# Shaping a nanobody against an alpha/beta fold hydrolase

The target is an alpha/beta fold family hydrolase from Gammaproteobacteria: MTYQKTNFPGIAGHQLVMDQGGEGSQPILFIHGWTCRRDYWVPQMADLARDYRVAALDLSGHGESESEGRTDWSVTGLADDVTAALEALGAEDAVLVGHSMGGTVALEAAARTDVVRAVVLVDTFVLPYGDLSEADAQGIETPFHEDFAAAMAGLVDNATGSAMDESTRVRLKREMAAADTAWALPLWRDLLRWSPEPAFGALEAPVHAINGDLIPEPARQRCAGRVTEWHMPGTGHFPQMEMPEAFNRKLREVLAAL

The starting binder is a 123-residue nanobody: EVQLLESGGGLVQPGGSLRLSCAASGFTFGYKDMSWVRQAPGKGPEWVSGIDGSGGRTYYADSVKGRFTISRDNSKNTLYLQMNSLRAEDTAVYYCARLSKLRKYSLDAVKYRGQGTLVTVSS

Predicted starting complex, target first:
Amino acid sequence: MTYQKTNFPGIAGHQLVMDQGGEGSQPILFIHGWTCRRDYWVPQMADLARDYRVAALDLSGHGESESEGRTDWSVTGLADDVTAALEALGAEDAVLVGHSMGGTVALEAAARTDVVRAVVLVDTFVLPYGDLSEADAQGIETPFHEDFAAAMAGLVDNATGSAMDESTRVRLKREMAAADTAWALPLWRDLLRWSPEPAFGALEAPVHAINGDLIPEPARQRCAGRVTEWHMPGTGHFPQMEMPEAFNRKLREVLAAL
Amino acid sequence: EVQLLESGGGLVQPGGSLRLSCAASGFTFGYKDMSWVRQAPGKGPEWVSGIDGSGGRTYYADSVKGRFTISRDNSKNTLYLQMNSLRAEDTAVYYCARLSKLRKYSLDAVKYRGQGTLVTVSS
């Protein structure tokens, strides 16, 4: 694996980290979810690098990317950082591939710039964004304030299927629970209240989704007519990690359809 | 349909001031980076100034830095250019433009532009 680690300033001036490489001309930027990290994309980076120009970003506070002094912990604030990543890559006509929260960030980034060719969501709407009441959001949020590690372990157990091996599930619980709650909790609060409609209204690029089995019906209805859905049966919230080879084939099908 | 409508041009003496406005429609204005581009008679187009979607960051060509101020009011879908200390070489048609490239406030980033408004700086 011959990726170059690149440090670059985000919009707030904090140093952010991404890996980049690959032999093709079509840029693809992979964006991880809440409390995740860029190396959750390793199987995708390895496969797609043979034919594409690939990069994987650590969002602010996550992985090796800085957080100190940052006060704006919002989906839209992270989307500004994605535009900085695209500038650092010199990317035009980029495809953004966003997992979970990373898909919400990708939508907002793509709505802000004209250098995004398409957005591919990966199980982003496992929560029905735009349809969560304040009571729903508080109910989801409260366990993480009470015991972040226990709530995260529960999230991982409920979100992963039998296709994921136990050592990977244990790794996810450990790594995601290690997030600094000083940013993780404000970001979760913002994400749970994030509405997709302004971004959908501003987007000029097509949106595709690669979804597992956990997408709720209200989310499917909100996305209908706006998002081209591709289903990966037998996967949960982490289809790219649960079935990496099948996911890579599906992603290549999506890219070919663009 | 994207529409950009410039106004506020006119004749002004050297050292004078003008404020240009641009009314935007057909897209979500507050999401998009915007710029001013100008074209002097018989010359190629020149990027003048840019501003990000939120209005938090502004950029200027060296030729106008310190004299021109770009701003936006996203509640009114309007872009502005305040031009002070005008010089004869500022004479041009000024265009409101929507960028196609990230933070690259240059001519190759322009995706849409309006019809323009003429500014003439002359004694």
């Amino acid at each position: 694996m011959t990726y170059q680690k690149t440090n670059f300033p985000g919009i707030a001036g904090h140093q952010l980290v991404m890996d980049q490489g690959g032999e093709g001309s079509q840029p693809i930027l992979f964006i991880h979810g809440w409390t995740c990290r860029r190396d959750y994309w390793v199987p995708q980076m390895a496969d797609l690098a043979r034919d594409y120009r690939v990069a994987a970003l650590d969002l602010s506070g996550h992985g090796e990317s800085e957080s100190e002094g940052r006060t704006d912990w919002s989906v839209t604030g992270l989307a500004d950082d994605v535009t900085a990543a695209l500038e650092a890559l010199g990317a035009e006509d980029a495809v953004l591939v966003g997992h979970s929260m990373g898909g919400t960030v990708a939508l907002e980034a793509a709505a802000r710039t004209d250098v995004v060719r398409a957005v591919v969501l990966v199980d982003t709407f496992v929560l029905p964004y735009g349809d969560l009441s304040e009571a729903d959001a508080q109910g989801i949020e409260t366990p993480f304030h009470e015991d972040f590690a226990a709530a995260m372990a529960g999230l991982v157990d409920n979100a992963t299927g039998s296709a994921m091996d136990e050592s990977t599930r244990v790794r996810l619980k450990r790594e995601m629970a290690a997030a600094d709650t000083a940013w993780a909790l404000p970001l979760w609060r913002d994400l749970l209240r994030w509405s997709p409609e302004p971004a959908f209204g501003a987007l000029e690029a097509p949106v595709h989704a690669i979804n597992g089995d956990l997408i709720p019906e209200p989310a499917r209805q909100r996305c209908a007519g706006r998002v081209t859905e591709w289903h990966m049966p037998g996967t949960g919230h982490f289809p790219q990690m649960e079935m990496p080879e099948a996911f890579n084939r599906k992603l290549r099908e999506v890219l070919a359809a663009l | 349909e994207v529409q950009l409508l410039e106004s506020g041009g006119g004749l002004v003496q050297p050292g004078g001031s003008l404020r240009l406005s641009c009314a935007a429609s057909g897209f979500t204005f507050g999401y998009k980076d915007m710029s001013w581009v100008r074209q002097a008679p018989g010359k190629g187009p020149e990027w003048v100034s840019g501003i990000d979607g939120s209005g938090g960051r502004t950029y200027y060509a060296d030729s106008v830095k310190g004299r021109f101020t770009i701003s936006r009011d996203n509640s009114k879908n309007t872009l502005y250019l305040q031009m002070n200390s005008l010089r004869a070489e500022d004479t041009a048609v000024y265009y409101c433009a929507r960028l196609s490239k990230l933070r690259k406030y240059s001519l190759d980033a322009v995706k849409y532009r309006g019809q323009g408004t003429l500014v003439t700086v002359s004694s």

The site on the target combines helix residues, including Asp80, Thr83, Glu87, Glu108, Arg112 and Ala202, with loop residues such as Ile11, Glu92, Asp114 and Glu204. Numbering runs sequentially along each chain and follows no antibody scheme. Every change is made in the binder.

Nothing here is measured; all structures and outcomes are computed.

## The CDR3 loop

Is Phe27Tyr/Arg98Tyr/Arg103Asn predicted to strengthen or weaken the complex? Binder Phe27 grazes target Glu204, while Arg98 forms salt bridges with target Asp114 and Glu204, and Arg103 with target Glu87.

Prediction: It weakens it. The mutant cannot be placed reliably, but removing two positive charges from beside an acidic surface is a plausible cause.

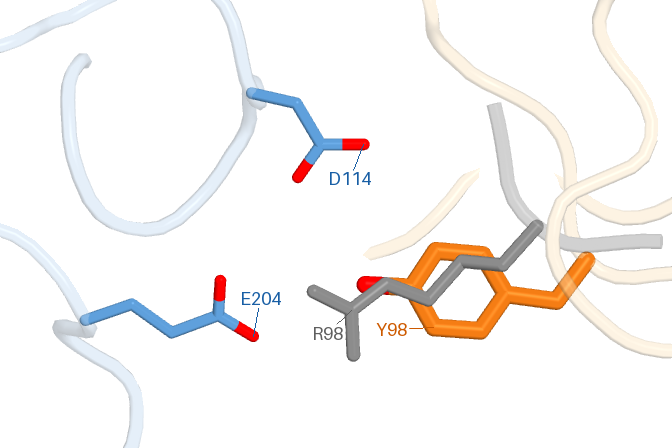
Arg98Tyr beside target Asp114 and Glu204, with the old side chain gray, the new one orange and target residues blue. Dashes in these pictures mark polar contacts in a single prediction; the description keeps to bonds found in a majority of the models.

Would Ser100His/Leu102Asn be expected to push affinity up or down? Binder Ser100 brushes target Asp114 and Val115, and Leu102 nestles against target Thr83, Leu86, Glu87, Thr113 and Val115.

Prediction: Down. The new contacts are uncertain. Polar asparagine may suit leucine's partly nonpolar niche poorly, though the histidine could also contribute.

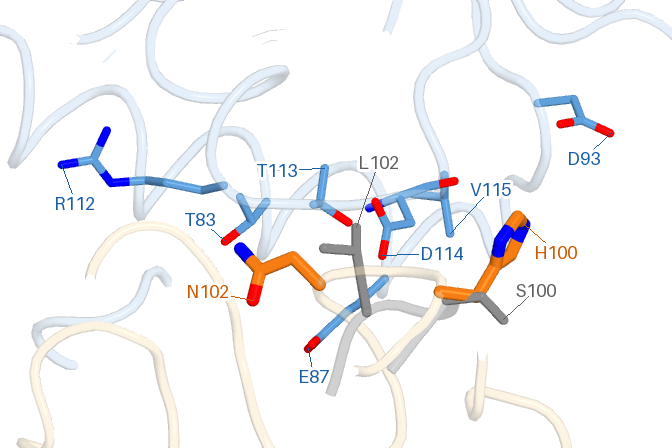
Ser100His/Leu102Asn overlaid on the earlier pose, near target Thr83, Glu87, Asp114 and Val115.

Does Ser100Ile alone, at that light contact with target Asp114 and Val115, cost anything in modelled binding?

Prediction: Yes, binding is lost. No dependable structure emerges, and serine's slight contacts do not explain why. Perhaps a side chain that branches next to the backbone fits badly here.

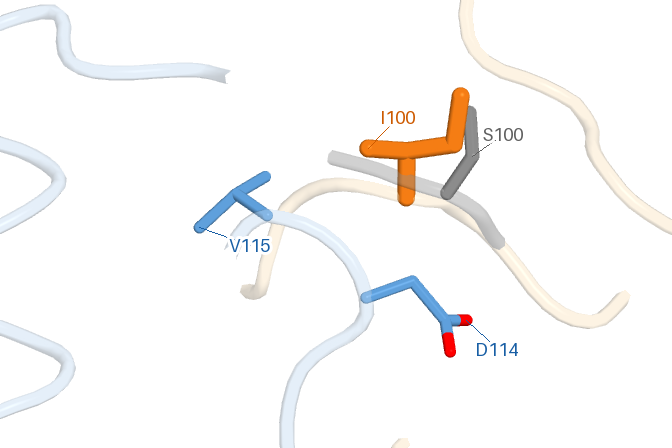
Ser100Ile beside target Asp114 and Val115.

## CDR1 and its neighboring loops

Relative to the best design so far, still the starting one, would Tyr31Asn/Arg57Gly be expected to raise or lower binding? Binder Tyr31 hydrogen-bonds to target Glu108 and lies against target Ala111, Arg112, Pro198, Ala199 and Ala202. Binder Arg57 rests on target Ile11 and hydrogen-bonds to its backbone.

Prediction: Lower it, most likely. The arrangement is unresolved, but asparagine probably cannot cover the same surface as the ring, and glycine has no side chain to reach the target.

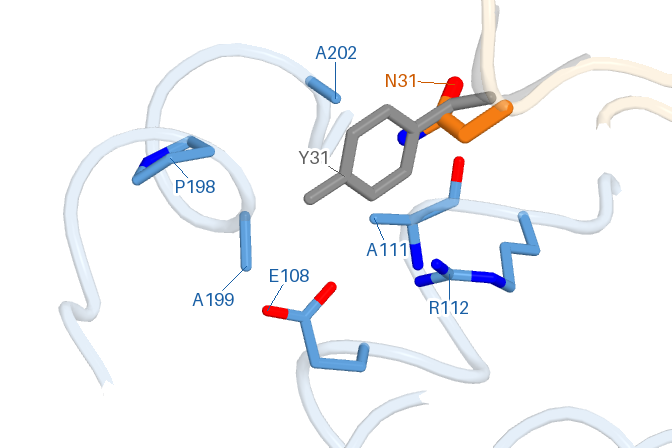
Tyr31Asn overlaid on the earlier pose, near target Glu108, Arg112 and Pro198.

Is binding predicted to be lost with Asp33Arg, where the original aspartate only skims target Arg112?

Prediction: Yes, binding declines. Two positive side chains brought close together may repel each other, although there is no trustworthy geometry to confirm it.

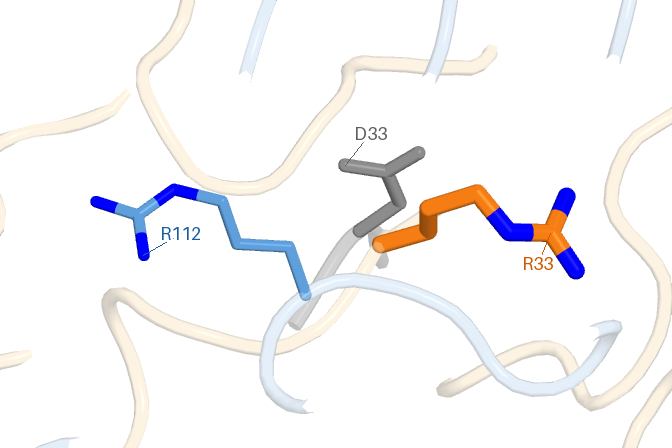
Asp33Arg beside target Arg112.

Does Thr28Asn/Arg57Lys/Arg103Tyr make the modelled complex stronger or weaker? The original residues respectively lean on target Ala202, hydrogen-bond to the backbone of target Ile11 and pair with target Glu87.

Prediction: Weaker. The binder's placement is unclear. Tyrosine cannot keep the salt bridge, and lysine may miss the backbone bond, but the separate effects are unknown.

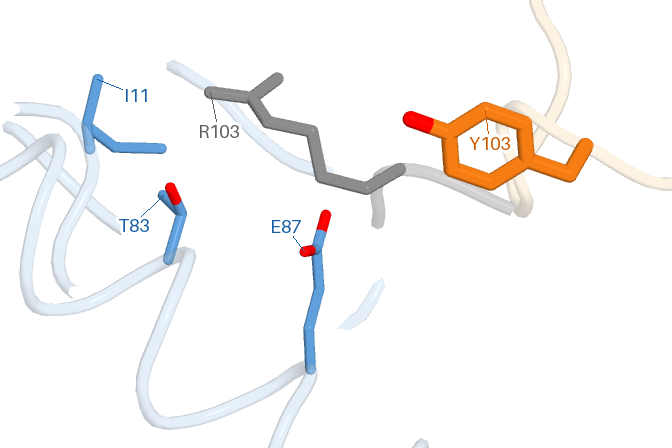
Arg103Tyr overlaid on the earlier pose, near target Ile11, Thr83 and Glu87.

Does Tyr31Lys/Leu99Gly/Lys101Phe cost us anything in computed binding? Binder Tyr31 covers the target helices around Ala111 and Pro198, Leu99 grazes target Asp114, and Lys101 forms a salt bridge with target Glu92.

Prediction: Yes, binding is lost. The contacts cannot be read with confidence. Lost ring packing, a lost charge pair or a loop loosened by glycine could each play a part.

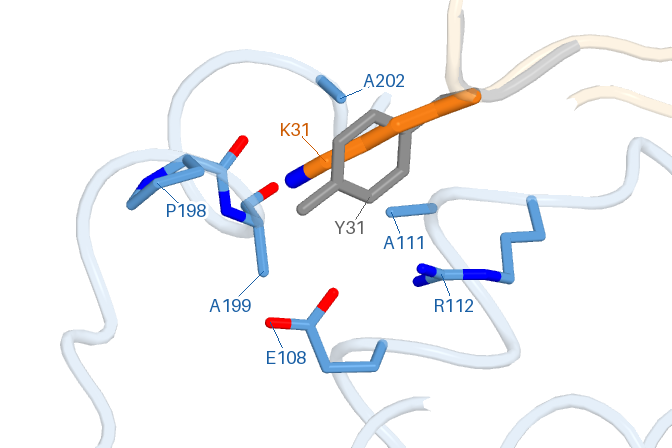
Tyr31Lys overlaid on the earlier pose, near target Glu108, Ala111 and Pro198.

## CDR2 and the surrounding contacts

Would Gly53Tyr be expected to raise or lower binding? The binder's glycine has no lasting contact with the target.

Prediction: Raise it, most likely, and this mutant becomes the best design so far. The tyrosine hydrogen-bonds to target Asp80 and lies against both it and target Arg112, apparently filling unused space. Elsewhere, binder Tyr31 gains a hydrogen bond to the backbone of target Ala199, Leu102 meets target Arg112, and Arg103 hydrogen-bonds to target Thr83.

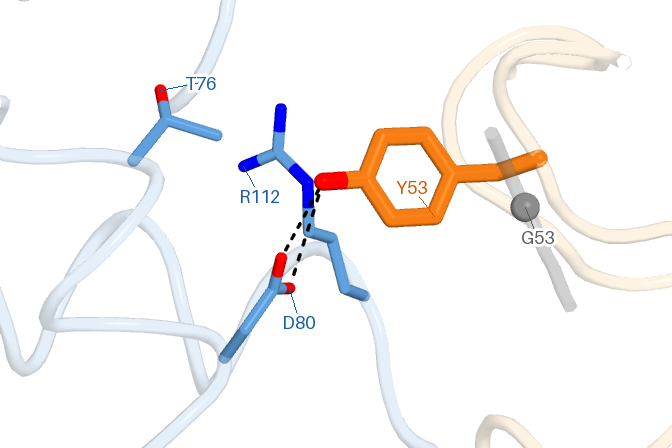
Gly53Tyr among target Thr76, Asp80 and Arg112.

In your opinion, does adding Leu99Tyr/Ser100Asp push the predicted affinity up or down? Binder Leu99 brushes target Asp114, with which Ser100 now shares a backbone-to-backbone hydrogen bond.

Prediction: Down, sharply. No reliable fit is found. The new aspartate may be repelled by target Asp114, and the tyrosine's bulk could add strain.

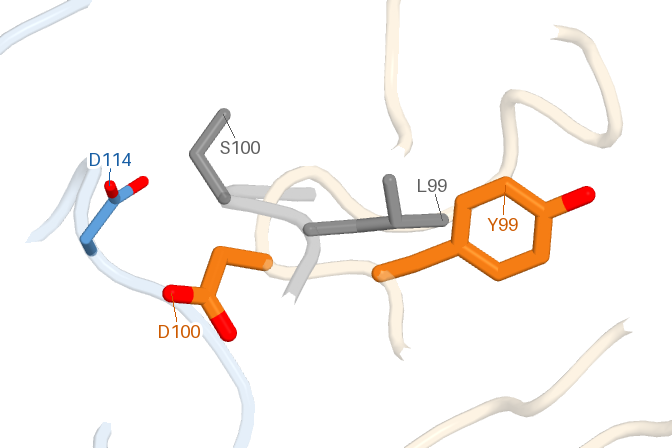
Leu99Tyr/Ser100Asp beside target Asp114.

Is there a predicted cost to Tyr53Val, which replaces the ring contacting target Asp80 and Arg112?

Prediction: Yes, binding falls. Valine's position is uncertain, but it has no hydroxyl and little reach, suggesting that a small hydrophobic group is not enough here.

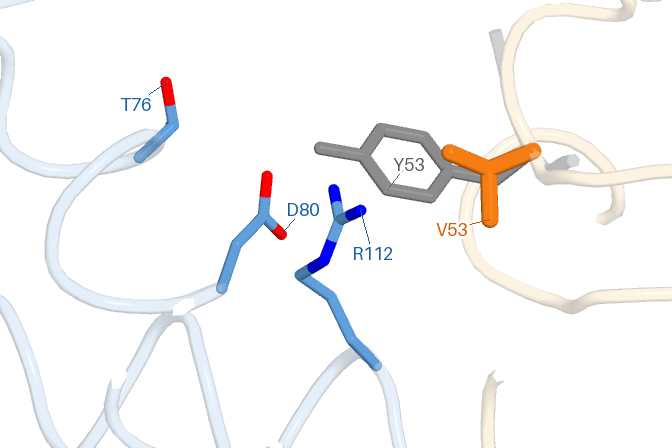
Tyr53Val among target Thr76, Asp80 and Arg112.

Against the best design so far, would Thr28Glu/Tyr53Val/Arg103Lys be expected to raise or lower binding? Binder Thr28 touches target Ala202, Tyr53 meets target Asp80 and Arg112, and Arg103 rests on target Ile11 while hydrogen-bonding to target Thr83.

Prediction: Lower it greatly, with no clear binding geometry. The computed drop exceeds that for Tyr53Val alone, so one or both of the other changes probably hurt too. Glutamate adds negative charge near an acidic site, and lysine may not reproduce arginine's contacts.

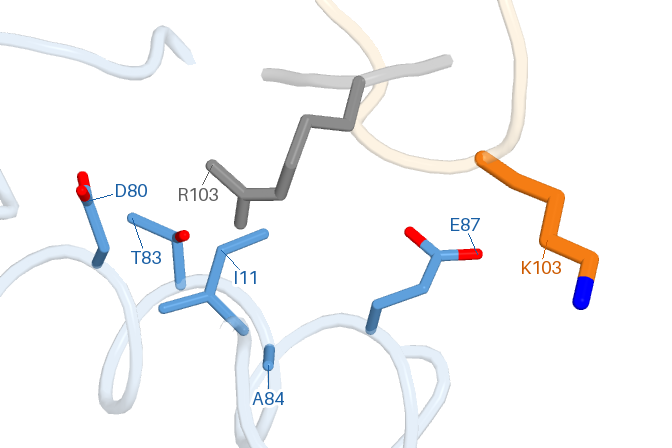
Arg103Lys overlaid on the earlier pose, near target Ile11, Thr83 and Glu87.

## CDR3 and the aromatic contacts

Is modelled binding lost with Tyr31Phe/Leu102His? Binder Tyr31 hydrogen-bonds to target Glu108 and the backbone of target Ala199, while Leu102 lies against target Arg112.

Prediction: Yes, it declines steeply, and the new contacts are unresolved. Phenylalanine keeps the ring but lacks the hydroxyl, hinting that those hydrogen bonds matter. The polar histidine could equally be responsible.

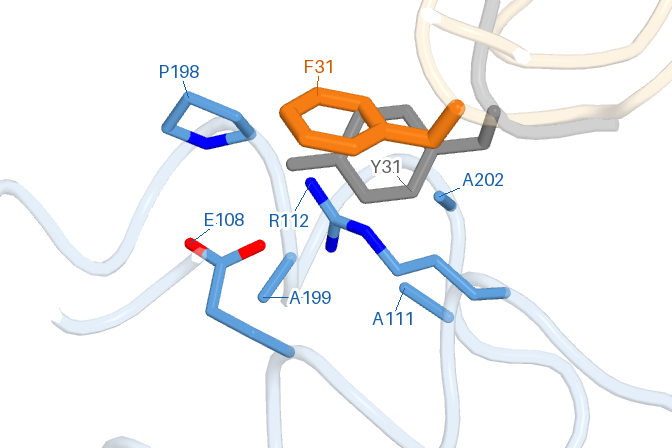
Tyr31Phe near target Glu108, Arg112 and Ala199.

Is Lys101Leu/Leu102Pro predicted to strengthen or weaken the complex? Binder Lys101 pairs with target Glu92 and touches target Val115, and Leu102 contacts target Arg112.

Prediction: It strengthens it, and both changes carry forward. The new leucine rests on target Glu87, and the proline fits against target Thr83, Arg112 and Thr113. The salt bridge to target Glu92 goes, as does one between binder Lys111 and target Asp114. Proline may compensate by holding the loop in a suitable shape, though its effect is not isolated.

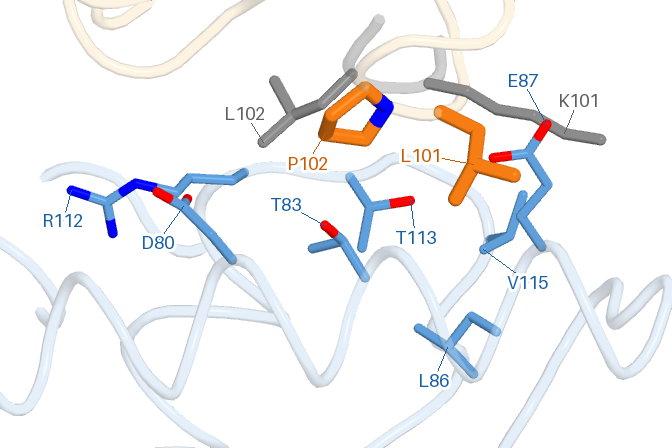
Lys101Leu/Leu102Pro near target Thr83, Glu87, Arg112 and Thr113.

Which way do you think Tyr31Gln/Tyr53Arg/Ser100His pushes the computed affinity? The two binder tyrosines hydrogen-bond to target Glu108 and Asp80 respectively, and both touch target Arg112. Binder Ser100 makes backbone hydrogen bonds with target Thr113 and Asp114.

Prediction: Far down. No convincing complex emerges. Removing both rings probably strips away much of the packing, and the new arginine may be repelled by target Arg112.

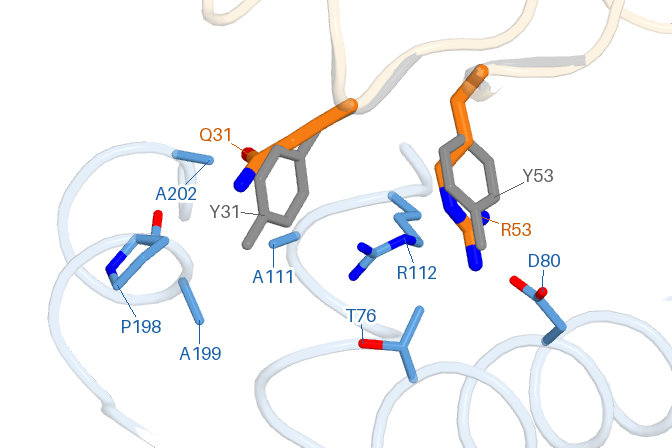
Tyr31Gln/Tyr53Arg overlaid on the earlier pose, near target Asp80, Arg112 and Pro198.

Does Pro102Trp/Lys104Tyr cost anything in predicted binding? Binder Pro102 sits against target Thr83, Arg112 and Thr113, while Lys104 only just reaches target Glu87.

Prediction: Yes, a great deal. Tryptophan contacts target Ile11 instead of proline's partners, and tyrosine merely grazes target Glu87. Binder Leu101 gains contact with target Thr113, but binder Ser100 loses its bond to that residue. Tryptophan may be too large for proline's niche.

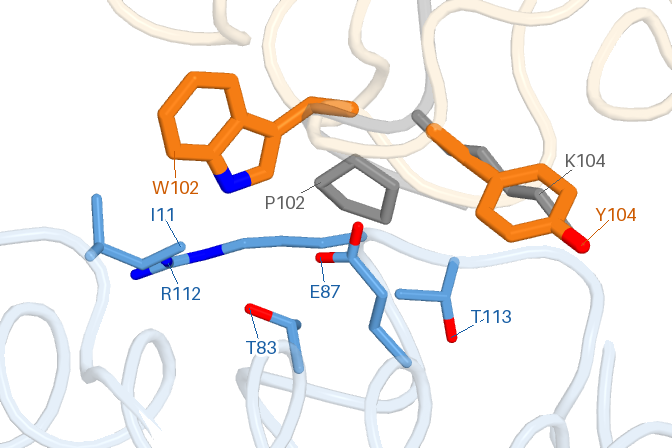
Pro102Trp/Lys104Tyr near target Ile11, Thr83, Glu87 and Thr113.

Relative to the best design so far, would Gly30Ser/Ser100Arg/Leu101Lys be expected to raise or lower binding? Binder Gly30 has no consistent partner, Ser100 makes backbone hydrogen bonds with target Thr113 and Asp114, and Leu101 leans on target Glu87.

Prediction: Raise it greatly, and all three changes are kept. Binder Arg100 forms a salt bridge with target Glu92 and retains the backbone bond to target Asp114. The restored Lys101 pairs with target Glu87 and Glu92 and touches target Val115. Binder Lys104 and Lys111 gain salt bridges to target Glu87 and Asp114 respectively, while Pro102 loses contact with target Arg112. Better charge matching is the likely reason. Binder Ser30 has no consistent partner either, so its role is unknown.

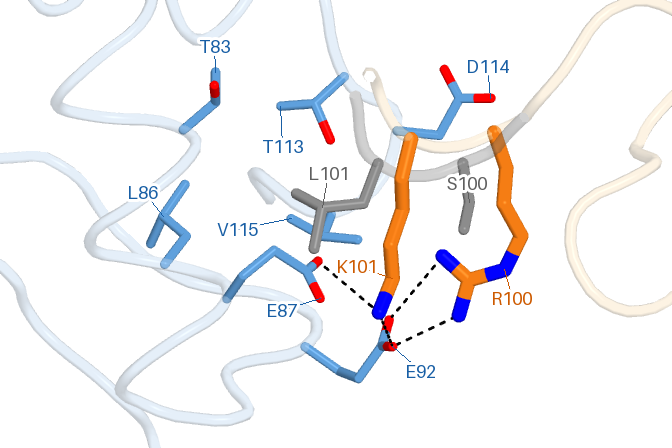
Ser100Arg/Leu101Lys near target Glu87, Glu92, Asp114 and Val115.

## The whole interface

The best design overall carries Gly30Ser/Gly53Tyr/Ser100Arg/Leu102Pro and is predicted to bind far better than the start: EVQLLESGGGLVQPGGSLRLSCAASGFTFSYKDMSWVRQAPGKGPEWVSGIDYSGGRTYYADSVKGRFTISRDNSKNTLYLQMNSLRAEDTAVYYCARLRKPRKYSLDAVKYRGQGTLVTVSS

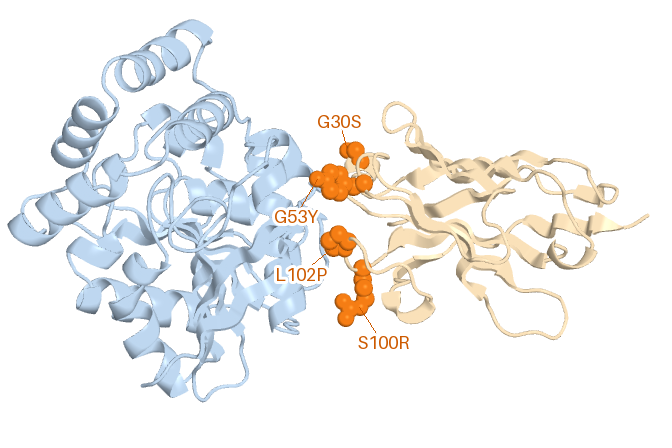
The final complex, with the target pale blue, the binder pale orange and side chains that differ from the start as orange spheres.

The predictions favor a binder that combines aromatic packing with positive charge. Tyrosines at binder positions 31 and 53 lie against the target's helices and hydrogen-bond to its Glu108 and Asp80. Binder Lys32, Arg98, Arg100, Lys101, Lys104 and Lys111 meet the acidic patch of target Glu87, Glu92, Asp114 and Glu204. Near target Thr83, the favored pairing is a compact, nonpolar proline at binder position 102 and an arginine at 103.

The predictions disfavor arginine at binder position 33, valine at 53 and isoleucine at 100. Less directly, since the evidence comes from combined changes, they also argue against replacing binder Tyr31 or Arg103, putting aspartate or histidine at 100, or putting a polar or very bulky side chain at 102.